Target, the protein component of ribonuclease P from Moraxella: MTNYHFGKSQRLLKPDEFRQVFDAPLKKVHGEHLLVFVQKNNTSHARLGLAITKKKLKRAVDRNYIKRITREAFRHASVEMGAVDVVLIIKKNYTKDWDMYAEIVKIFEKIKNSYPKTTPNKNLIPSENLTTNQQNNAQERTPC

Starting antibody Fv: VH: QVQLQESGPGLVKPSQTLSLTCSFSGFSPTTSSAAFGWIRQPSGKGLEWLAYIIYNDDTGYNPSLKSRLTISKDTSKNQVSLKITSVTAADTAVYFCARLTRSIFAYWGQGTLVTVSS VL: DIQMTQSTSSLSASVGDRVTITCRASQRIKGSLAWYQQKPGKAVKLLIYYADDLQSGVPSRFSGSGSGTDYTLTISSLQQEDFATYFCQQNYDDEYTFGQGTKLEIK

The two are predicted to dock like this:
């Protein structure tokens, strides 16, 4: 288990990076409460952007919790993902029956299966666009 | 604020190619960082999506019309263009361009009427 | 090929009325639905996105609701400027399909 980390290079930080994924994604992956946007990137690896707003999840502790478990799940799934940018939003308000972790894991399994790290005879994942992305991940961002 | 304005020929003869241009202005993002689409509306009828183009020039097309459509953009002119080949009377409509945000047509132009008639 | 159906093509109402416009999808779209307002000769205006999110600059009398296949646009107290045609639109898949529209007219 050598590549289970979530560093600065694996995060979307800039508003343009979020917009480029949001505006017309290659794929939308729908859960009951979550919507995840997928777009190809020009790096060597998968990246995650989180756009969690107060409107859909009012308590800061809940927002911090979903961000933490999403990053944890992404750290594991991204080892097997191609070079895609993945942006997660909440589209349906909290309900007491919402299993956030199960939904996140299910969504990331779908993305991994659709965009595997090695894709024979397919150019849907921009593996030939390997660039080092040196971004500061210290800032939490909402796309706008 | 984002403003979009369609420009077209008004009248096109059957079997010709219809060319449409959308010019836009406003503060960021520029054409190179934004996504745009085209939608049409025949008289007294509903709206029909035609195409989109995104920041890296990747495109999507309505499958029923895909063989006749070409969308492109010119970042130096802040313009997005649509071509429709081999037009018939069924292509008579008001044509709208729109800015695509979060997979939603958030800002629209006023539309331009194109009539296909001999 | 998700089809969007607005079963009512025309509604008559008076200023001050509460108005509800409905839209049905041919399959579950999990809230991936927008509402638009169209007036003749004017740019189409986005009102609601993702079923219940109000677009910036849209009056709070507009609201959206629904889930699964059934969605509604509500105008809580109709104003003179709200007489227009209203379209729903799904963005669940890669095809952006619209409803036929519902024209809201002065009674």
């Amino acid at each position: 288990m050598t590549n289970y980390h979530f560093g600065k290079s694996q995060r979307l930080l800039k508003p343009d990076e979020f917009r480029q994924v949001f505006d017309a994604p290659l794929k939308k992956v729908h859960g009951e409460h979550l919507l995840v946007f997928v777009q190809k990137n020009n790096t060597s690896h998968a990246r995650l952007g989180l756009a969690i707003t107060k409107k859909k999840l009012k308590r800061a502790v809940d927002r911090n919790y979903i961000k933490r478990i999403t990053r944890e799940a992404f750290r594991h799934a991204s080892v097997e993902m191609g070079a895609v940018d993945v942006v997660l939003i909440i589209k349906k308000n909290y309900t007491k029956d919402w299993d956030m972790y199960a939904e996140i894991v299910k969504i990331f399994e779908k993305i991994k299966n659709s965009y595997p790290k090695t894709t024979p005879n397919k150019n849907l994942i921009p593996s030939e666009n390997l660039t080092t992305n040196q971004q500061n991940n210290a800032q939490e961002r909402t796309p706008c | 604020q984002v403003q979009l304005q369609e420009s077209g020929p008004g009248l096109v003869k059957p079997s010709q190619t219809l060319s449409l241009t959308c010019s836009f202005s406003g503060f960021s993002p520029t054409t190179s960082s934004a996504a745009f689409g085209w939608i049409r509306q025949p008289s007294g009828k509903g709206l029909e999506w035609l195409a989109y183009i995104i920041y890296n020039d990747d495109t999507g097309y309505n499958p029923s019309l895909k063989s006749r459509l070409t969308i492109s953009k010119d970042t130096s002119k802040n313009q997005v263009s649509l071509k429709i080949t081999s037009v018939t009377a069924a292509d008579t409509a008001v044509y709208f361009c729109a800015r695509l945000t979060r997979s939603i047509f958030a800002y629209w132009g006023q539309g331009t009427l194109v009539t296909v008639s001999s | 090929d998700i089809q969007m159906t607005q079963s009512t093509s025309s509604l008559s109402a008076s200023v001050g009325d509460r108005v509800t416009i409905t839209c049905r999808a041919s399959q579950r779209i999990k809230g991936s639905l927008a509402w638009y307002q169209q007036k003749p000769g004017k740019a189409v205006k986005l009102l609601i996105y993702y079923a219940d999110d109000l677009q910036s600059g849209v009056p709070s009398r507009f609201s959206g609701s629904g889930s699964g296949t059934d969605y509604t646009l509500t105008i809580s107290s109709l104003q003179q400027e709200d007489f227009a045609t209203y379209f729903c639109q799904q963005n669940y898949d890669d095809e952006y399909t619209f409803g036929q529209g519902t024209k809201l007219e002065i009674k």

The site comprised a helical stretch of the target from Asp16 to Asp23, strand residues between Leu26 and Lys40, and loops bearing Lys55, Lys56 and Lys91. The heavy chain covered the helix, while the light chain met the strands and loop lysines. Binder residues are marked heavy or light and numbered sequentially along each chain, not by an antibody convention.

Every structure and effect on binding described here came from computation, not experiment. Each candidate was made from, and compared with, the best design at that point, called the parent sequence.

With heavy Arg102 to Met, predicted binding fell sharply. The arginine, in CDR-H3, had rested against target Phe22. Methionine can also lie against an aromatic ring, but this candidate could not be placed reliably on the target, so no new contacts explained the loss. The edit was not kept.

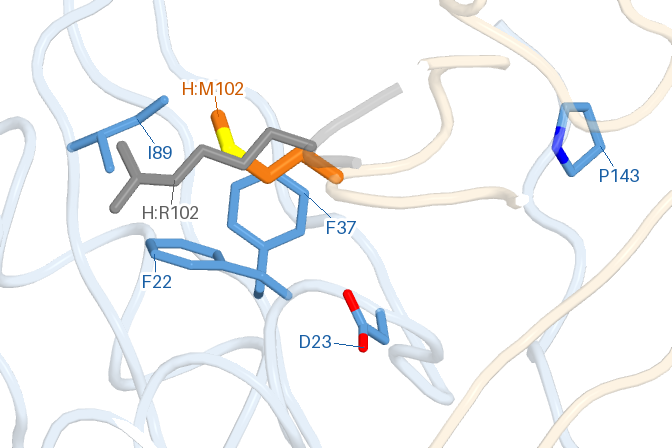
Heavy Arg102 to Met, with the old side chain gray, the new one orange, and target residues including Phe22, Asp23 and Phe37 blue. In every panel, a dashed line is a polar contact in that particular model; the discussion ignores those that don't recur across predictions.

With light Lys30 to Gln, the binder was expected to hold the target about as before. This CDR-L1 residue gave up its packing and hydrogen bond with target His30, bonded to target Glu32 instead, and kept its backbone bond to target Lys91. Elsewhere, heavy Tyr55 reached target Gln39 and the light Asp52 backbone bonded to target Lys55. Gains and losses apparently balanced, and the parent sequence stood.

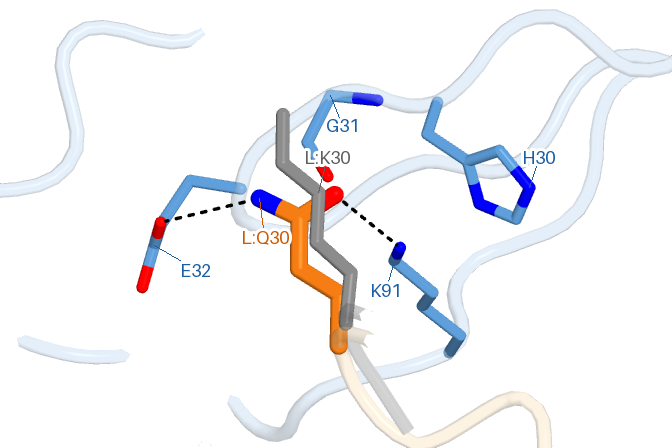
Light Lys30 to Gln, beside target His30, Gly31, Glu32 and Lys91.

The candidate combining heavy Tyr55 to Phe with heavy Ser103 to Thr was predicted to bind far less strongly than the parent sequence. The CDR-H2 tyrosine had lain against target Gln20, and the CDR-H3 serine had hydrogen-bonded to the target Phe22 backbone. No dependable complex emerged. The missing tyrosine hydroxyl, the added threonine methyl or both could have been responsible, and neither edit was retained.

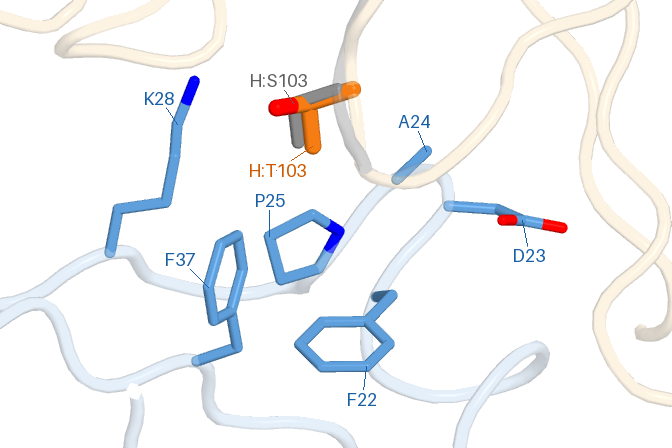
Heavy Ser103 to Thr, overlaid on the parent pose near target Phe22, Asp23 and Lys28.

For heavy Ser103 to Met, the computed verdict was a severely impaired binder. The serine had fitted against target Lys28 while bonding to the target backbone; with methionine, the binding pose was uncertain and the edit was dropped. Together with the threonine candidate, this suggested a position suited to a small polar side chain.

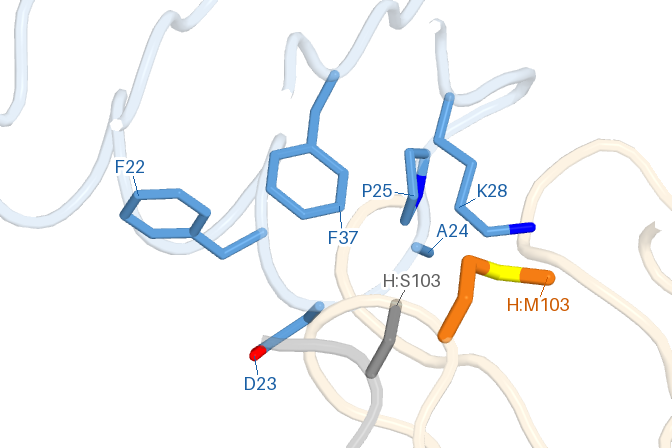
Heavy Ser103 to Met, with target Phe22 through Pro25, Lys28 and Phe37.

When heavy Ala34 to Ser accompanied light Asn91 to Phe, modelled binding dropped steeply. The CDR-H1 alanine had only grazed target Asp23, whereas the CDR-L3 asparagine had bonded through its backbone to target Lys28. A bulky ring might have disturbed that loop, but without a trustworthy pose or separate edits the cause remained open. Both were discarded.

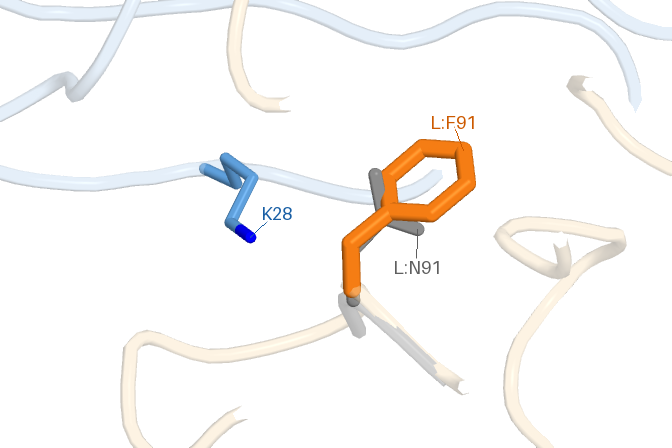
Light Asn91 to Phe, overlaid on the parent pose beside target Lys28.

With heavy Arg102 to His, the binder was expected to bind much less avidly. The arginine's contact with target Phe22 had no identifiable successor, because the complex was poorly defined. A shorter, more rigid and mostly neutral side chain seemed a poor substitute in this background, and it was not adopted.

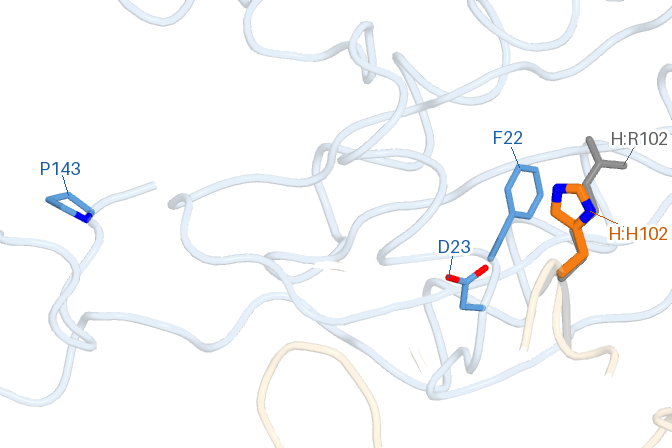
Heavy Arg102 to His, near target Phe22 and Asp23.

The heavy Arg102 to Ser candidate was computed to bind far more weakly than the parent sequence, which was retained. Its position on the target was unresolved. Serine offers little nonpolar surface, so it plausibly could not cover target Phe22 as the long arginine side chain had.

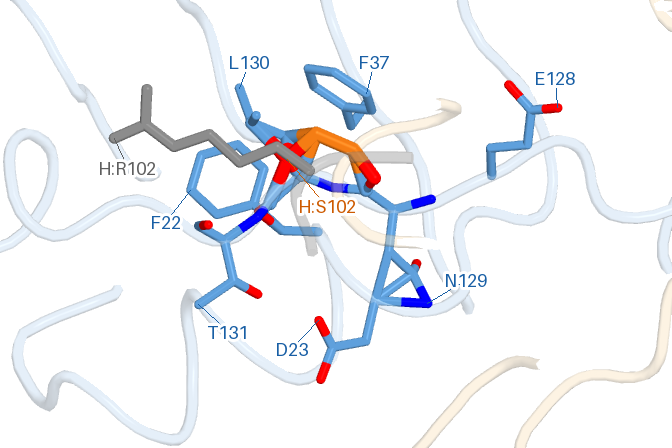
Heavy Arg102 to Ser, with target residues including Phe22, Asp23 and Phe37.

Heavy Leu100 to Gln yielded, by prediction, a greatly impaired binder and was set aside. This CDR-H3 leucine had made only marginal contact with target Asp23, and the glutamine candidate had no reliable placement. Target contacts did not explain so large an effect, although the leucine may have supported the shape of the loop.

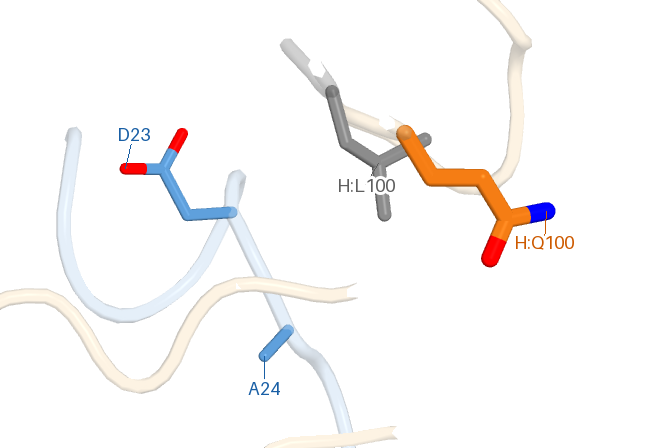
Heavy Leu100 to Gln, beside target Asp23 and Ala24.

With heavy Ala34 to Lys and light Asp93 to Glu, predicted binding stayed roughly level. The lysine, replacing an alanine that had brushed target Asp23, brought a like charge near target Arg19. The glutamate preserved the CDR-L3 hydrogen bond to target Lys28, presumably because that bond used the binder's main chain. Neither edit was carried forward.

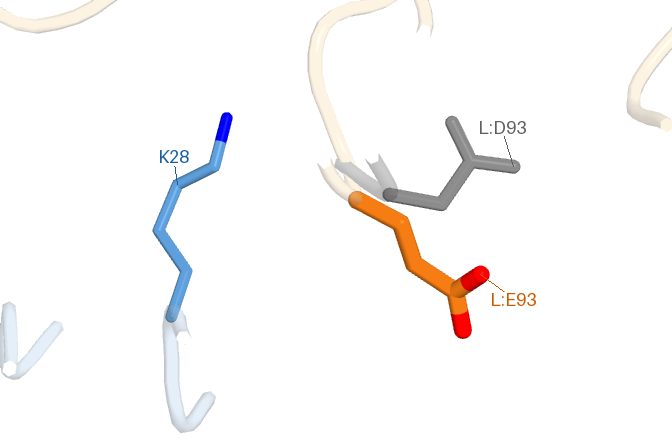
Light Asp93 to Glu, next to target Lys28.

Carrying heavy Ala34 to Ser and heavy Arg102 to Met, the binder was expected to engage the target far less avidly. The model was too uncertain to show what became of the old contacts with target Asp23 and Phe22. The serine thus failed to offset the loss seen with methionine alone, and the parent sequence was unchanged.

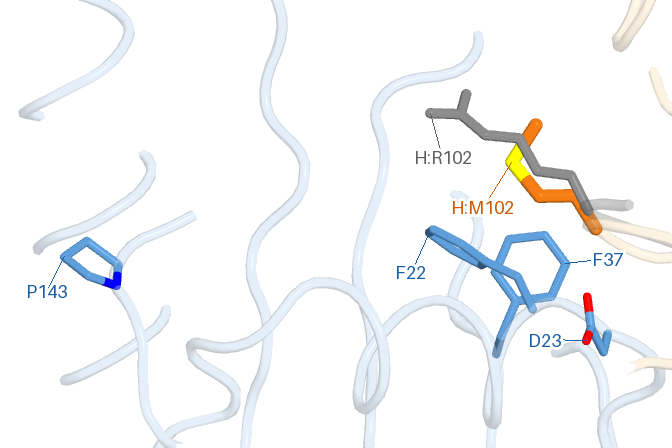
Heavy Arg102 to Met, shown with target Phe22, Asp23 and Phe37.

The light Asp94 to Asn candidate was predicted to bind more strongly and became the parent sequence. The CDR-L3 aspartate had scarcely reached target Leu26. In a shifted pose, asparagine hydrogen-bonded to the backbone of target Pro25 and Leu26, and also to target Lys28. The side chains are similar in size, but an amide can donate hydrogen bonds to backbone carbonyls where a carboxylate cannot, which probably accounted for the gain.

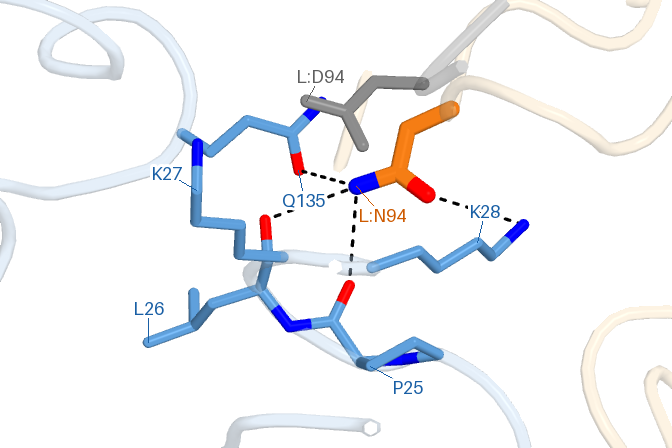
Light Asp94 to Asn, with the earlier binder overlaid on the new pose beside target Pro25 through Lys28.

For heavy Gly60 to Asn with heavy Arg102 to Met, the computed verdict was an improved binder, and both edits entered the parent sequence. Heavy residue 60, in CDR-H2, had no persistent target contact before or after. Methionine kept the packing against target Phe22 and the main-chain bond to target Asp23 that arginine made in this pose. Heavy Ser33 gained a hydrogen bond to target Asp16, while heavy Ile54 lost its packing against target Ala24. Given methionine's earlier results, its acceptance here probably depended on light Asn94, heavy Asn60 or both; neither new edit could be credited alone.

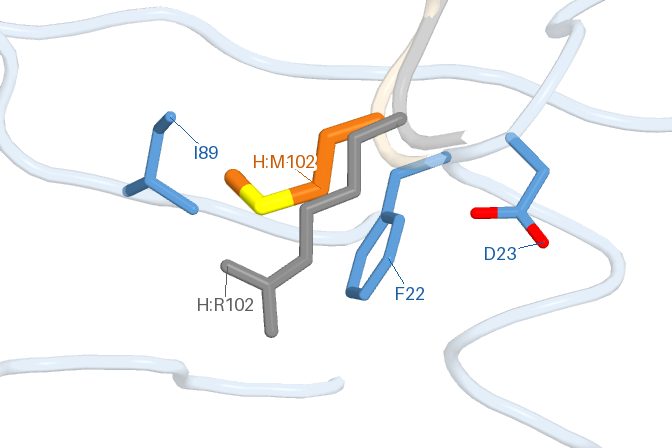
Heavy Arg102 to Met, shown with target Phe22, Asp23 and Ile89.

After heavy Ser33 to Phe, modelled binding remained about the same. This CDR-H1 position lost its hydrogen bond to target Asp16, but the ring still lay against that residue and extended to target Gln20. Added packing may have compensated for the polar contact. The serine was retained.

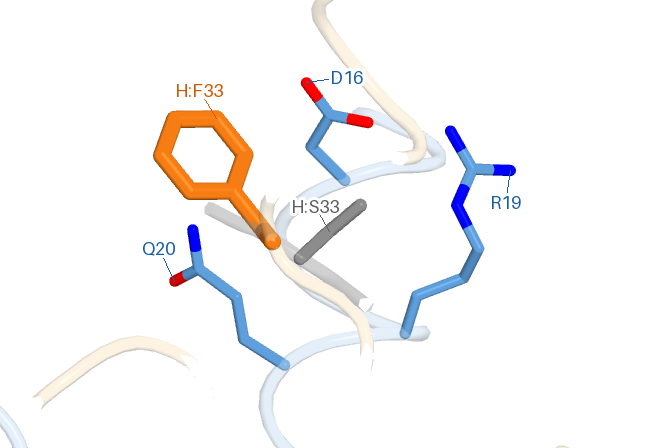
Heavy Ser33 to Phe, beside target Asp16, Arg19 and Gln20.

With heavy Asn56 to Trp and light Tyr50 to Met, the binder was expected to bind much less avidly. The CDR-H2 tryptophan touched target Gln39 and Lys40, where asparagine had made no lasting contact. The CDR-L2 methionine met target Leu35, as tyrosine had, and also target Lys91. These added contacts did not explain the decline, which might have reflected tryptophan's bulk or the loss of tyrosine's flat ring. Both edits were rejected.

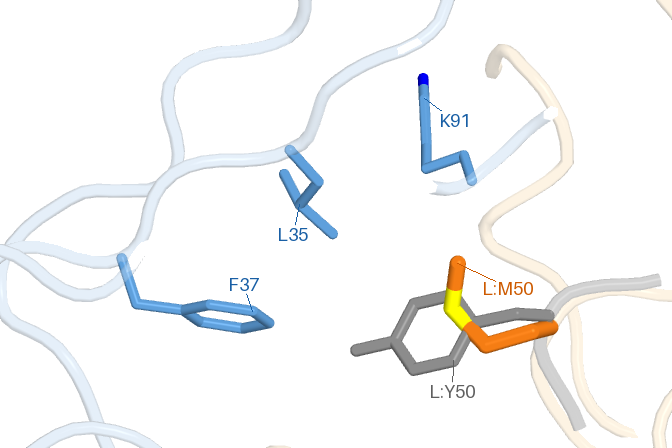
Light Tyr50 to Met, near target Leu35, Phe37 and Lys91.

The heavy Ile54 to Asp candidate was computed to bind more strongly than the parent sequence and replaced it. The CDR-H2 isoleucine had only skimmed target Ala24 and Gln39, whereas aspartate hydrogen-bonded to that glutamine, suggesting that its amide was better matched by a polar acceptor. Heavy Tyr55 also settled against target Gln39. Heavy Ser103 exchanged its side-chain bond to the target Phe22 backbone for one to target Lys28, and heavy Ser33 lost its bond to target Asp16.

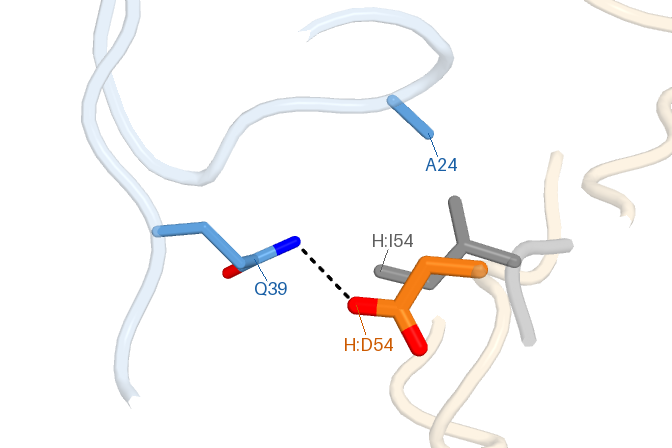
Heavy Ile54 to Asp, beside target Ala24 and Gln39.

Heavy Thr30 to Lys with light Asn94 to Asp gave a predicted verdict of severe impairment, and neither was kept. The CDR-H1 threonine had made only glancing contact with target Asp16, while the asparagine had bonded to target Pro25, Leu26 and Lys28. No credible pose remained. Loss of the amide was the likelier cause, given its earlier effect alone, although the lysine could have contributed.

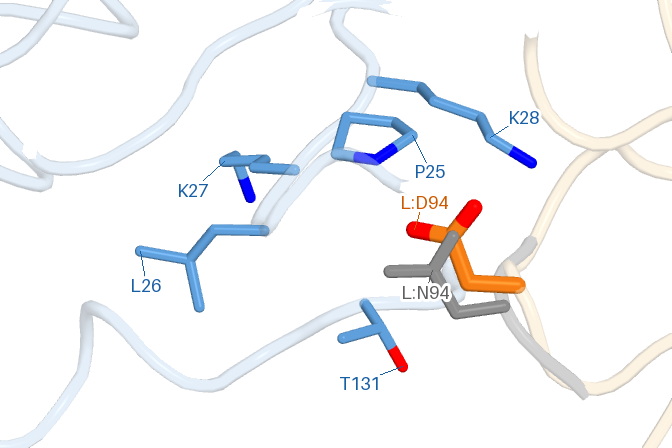
Light Asn94 to Asp, overlaid on the parent pose near target Pro25 through Lys28.

With light Arg28 to Gly and light Tyr50 to Val, predicted binding went far down, and the parent sequence stood. Neither arginine nor glycine at the CDR-L1 position held a stable target contact. Valine touched target Lys91 in place of the tyrosine's partner, target Leu35, and light Asn94 lost its bond to the target Pro25 backbone. Both candidates lacking light Tyr50 had fared badly, which implicated the tyrosine, although each carried a second edit.

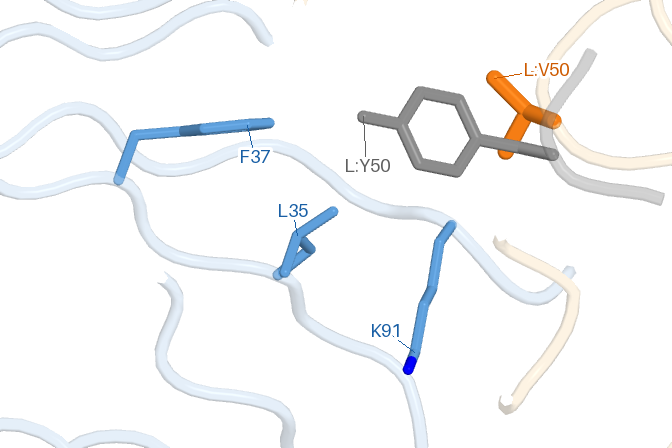
Light Tyr50 to Val, near target Leu35, Phe37 and Lys91.

The best design overall carried light Asp94 to Asn, heavy Gly60 to Asn, heavy Arg102 to Met and heavy Ile54 to Asp. Its interface was modelled with confidence, and its predicted binding was far better than that of the starting Fv.

Its sequence was: VH: QVQLQESGPGLVKPSQTLSLTCSFSGFSPTTSSAAFGWIRQPSGKGLEWLAYIDYNDDTNYNPSLKSRLTISKDTSKNQVSLKITSVTAADTAVYFCARLTMSIFAYWGQGTLVTVSS VL: DIQMTQSTSSLSASVGDRVTITCRASQRIKGSLAWYQQKPGKAVKLLIYYADDLQSGVPSRFSGSGSGTDYTLTISSLQQEDFATYFCQQNYDNEYTFGQGTKLEIK

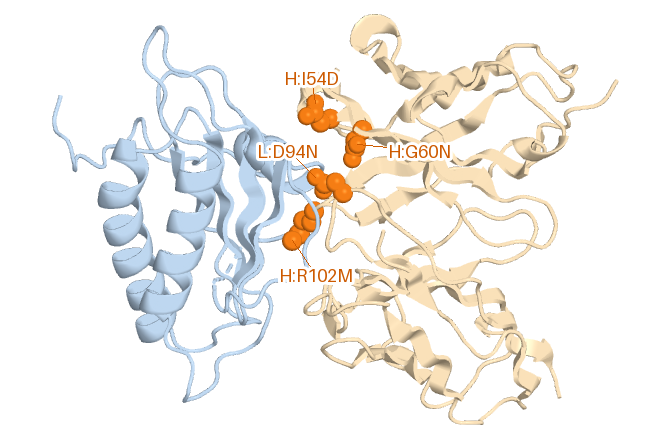
The whole final complex, with the target pale blue, the binder pale orange and the side chains that differ from the start as orange spheres.

The predictions favored a binder that hydrogen-bonded along target Pro25 to His30. The clearest preference was for a neutral amide at light 94, alongside main-chain bonds from light 91 to 93. A small acceptor at heavy 54 suited target Gln39 better than a branched hydrocarbon. Salt bridges joined light Asp52 to target Lys56, light Asp53 to target Lys55 and Lys56, and heavy Asp58 to target Lys40, although these acidic positions were never varied.

Packing in the favored design came from a long, flexible side chain at heavy 102 against target Phe22, and from tyrosines: light Tyr50 on target Leu35, heavy Tyr52 on target Ala24, and heavy Tyr55 on target Gln20 and Gln39. Methionine served at heavy 102 only in the company of light Asn94 and heavy Asn60. Light 30, light 93 and heavy 33 tolerated the substitutions tried.

The predictions argued against a carboxylate at light 94, a larger residue than serine at heavy 103, glutamine for leucine at heavy 100 and, at least in the starting background, shorter side chains at heavy 102. Less conclusively, because the edits were paired, they also disfavored a bulky ring at light 91 and loss of the tyrosine at light 50.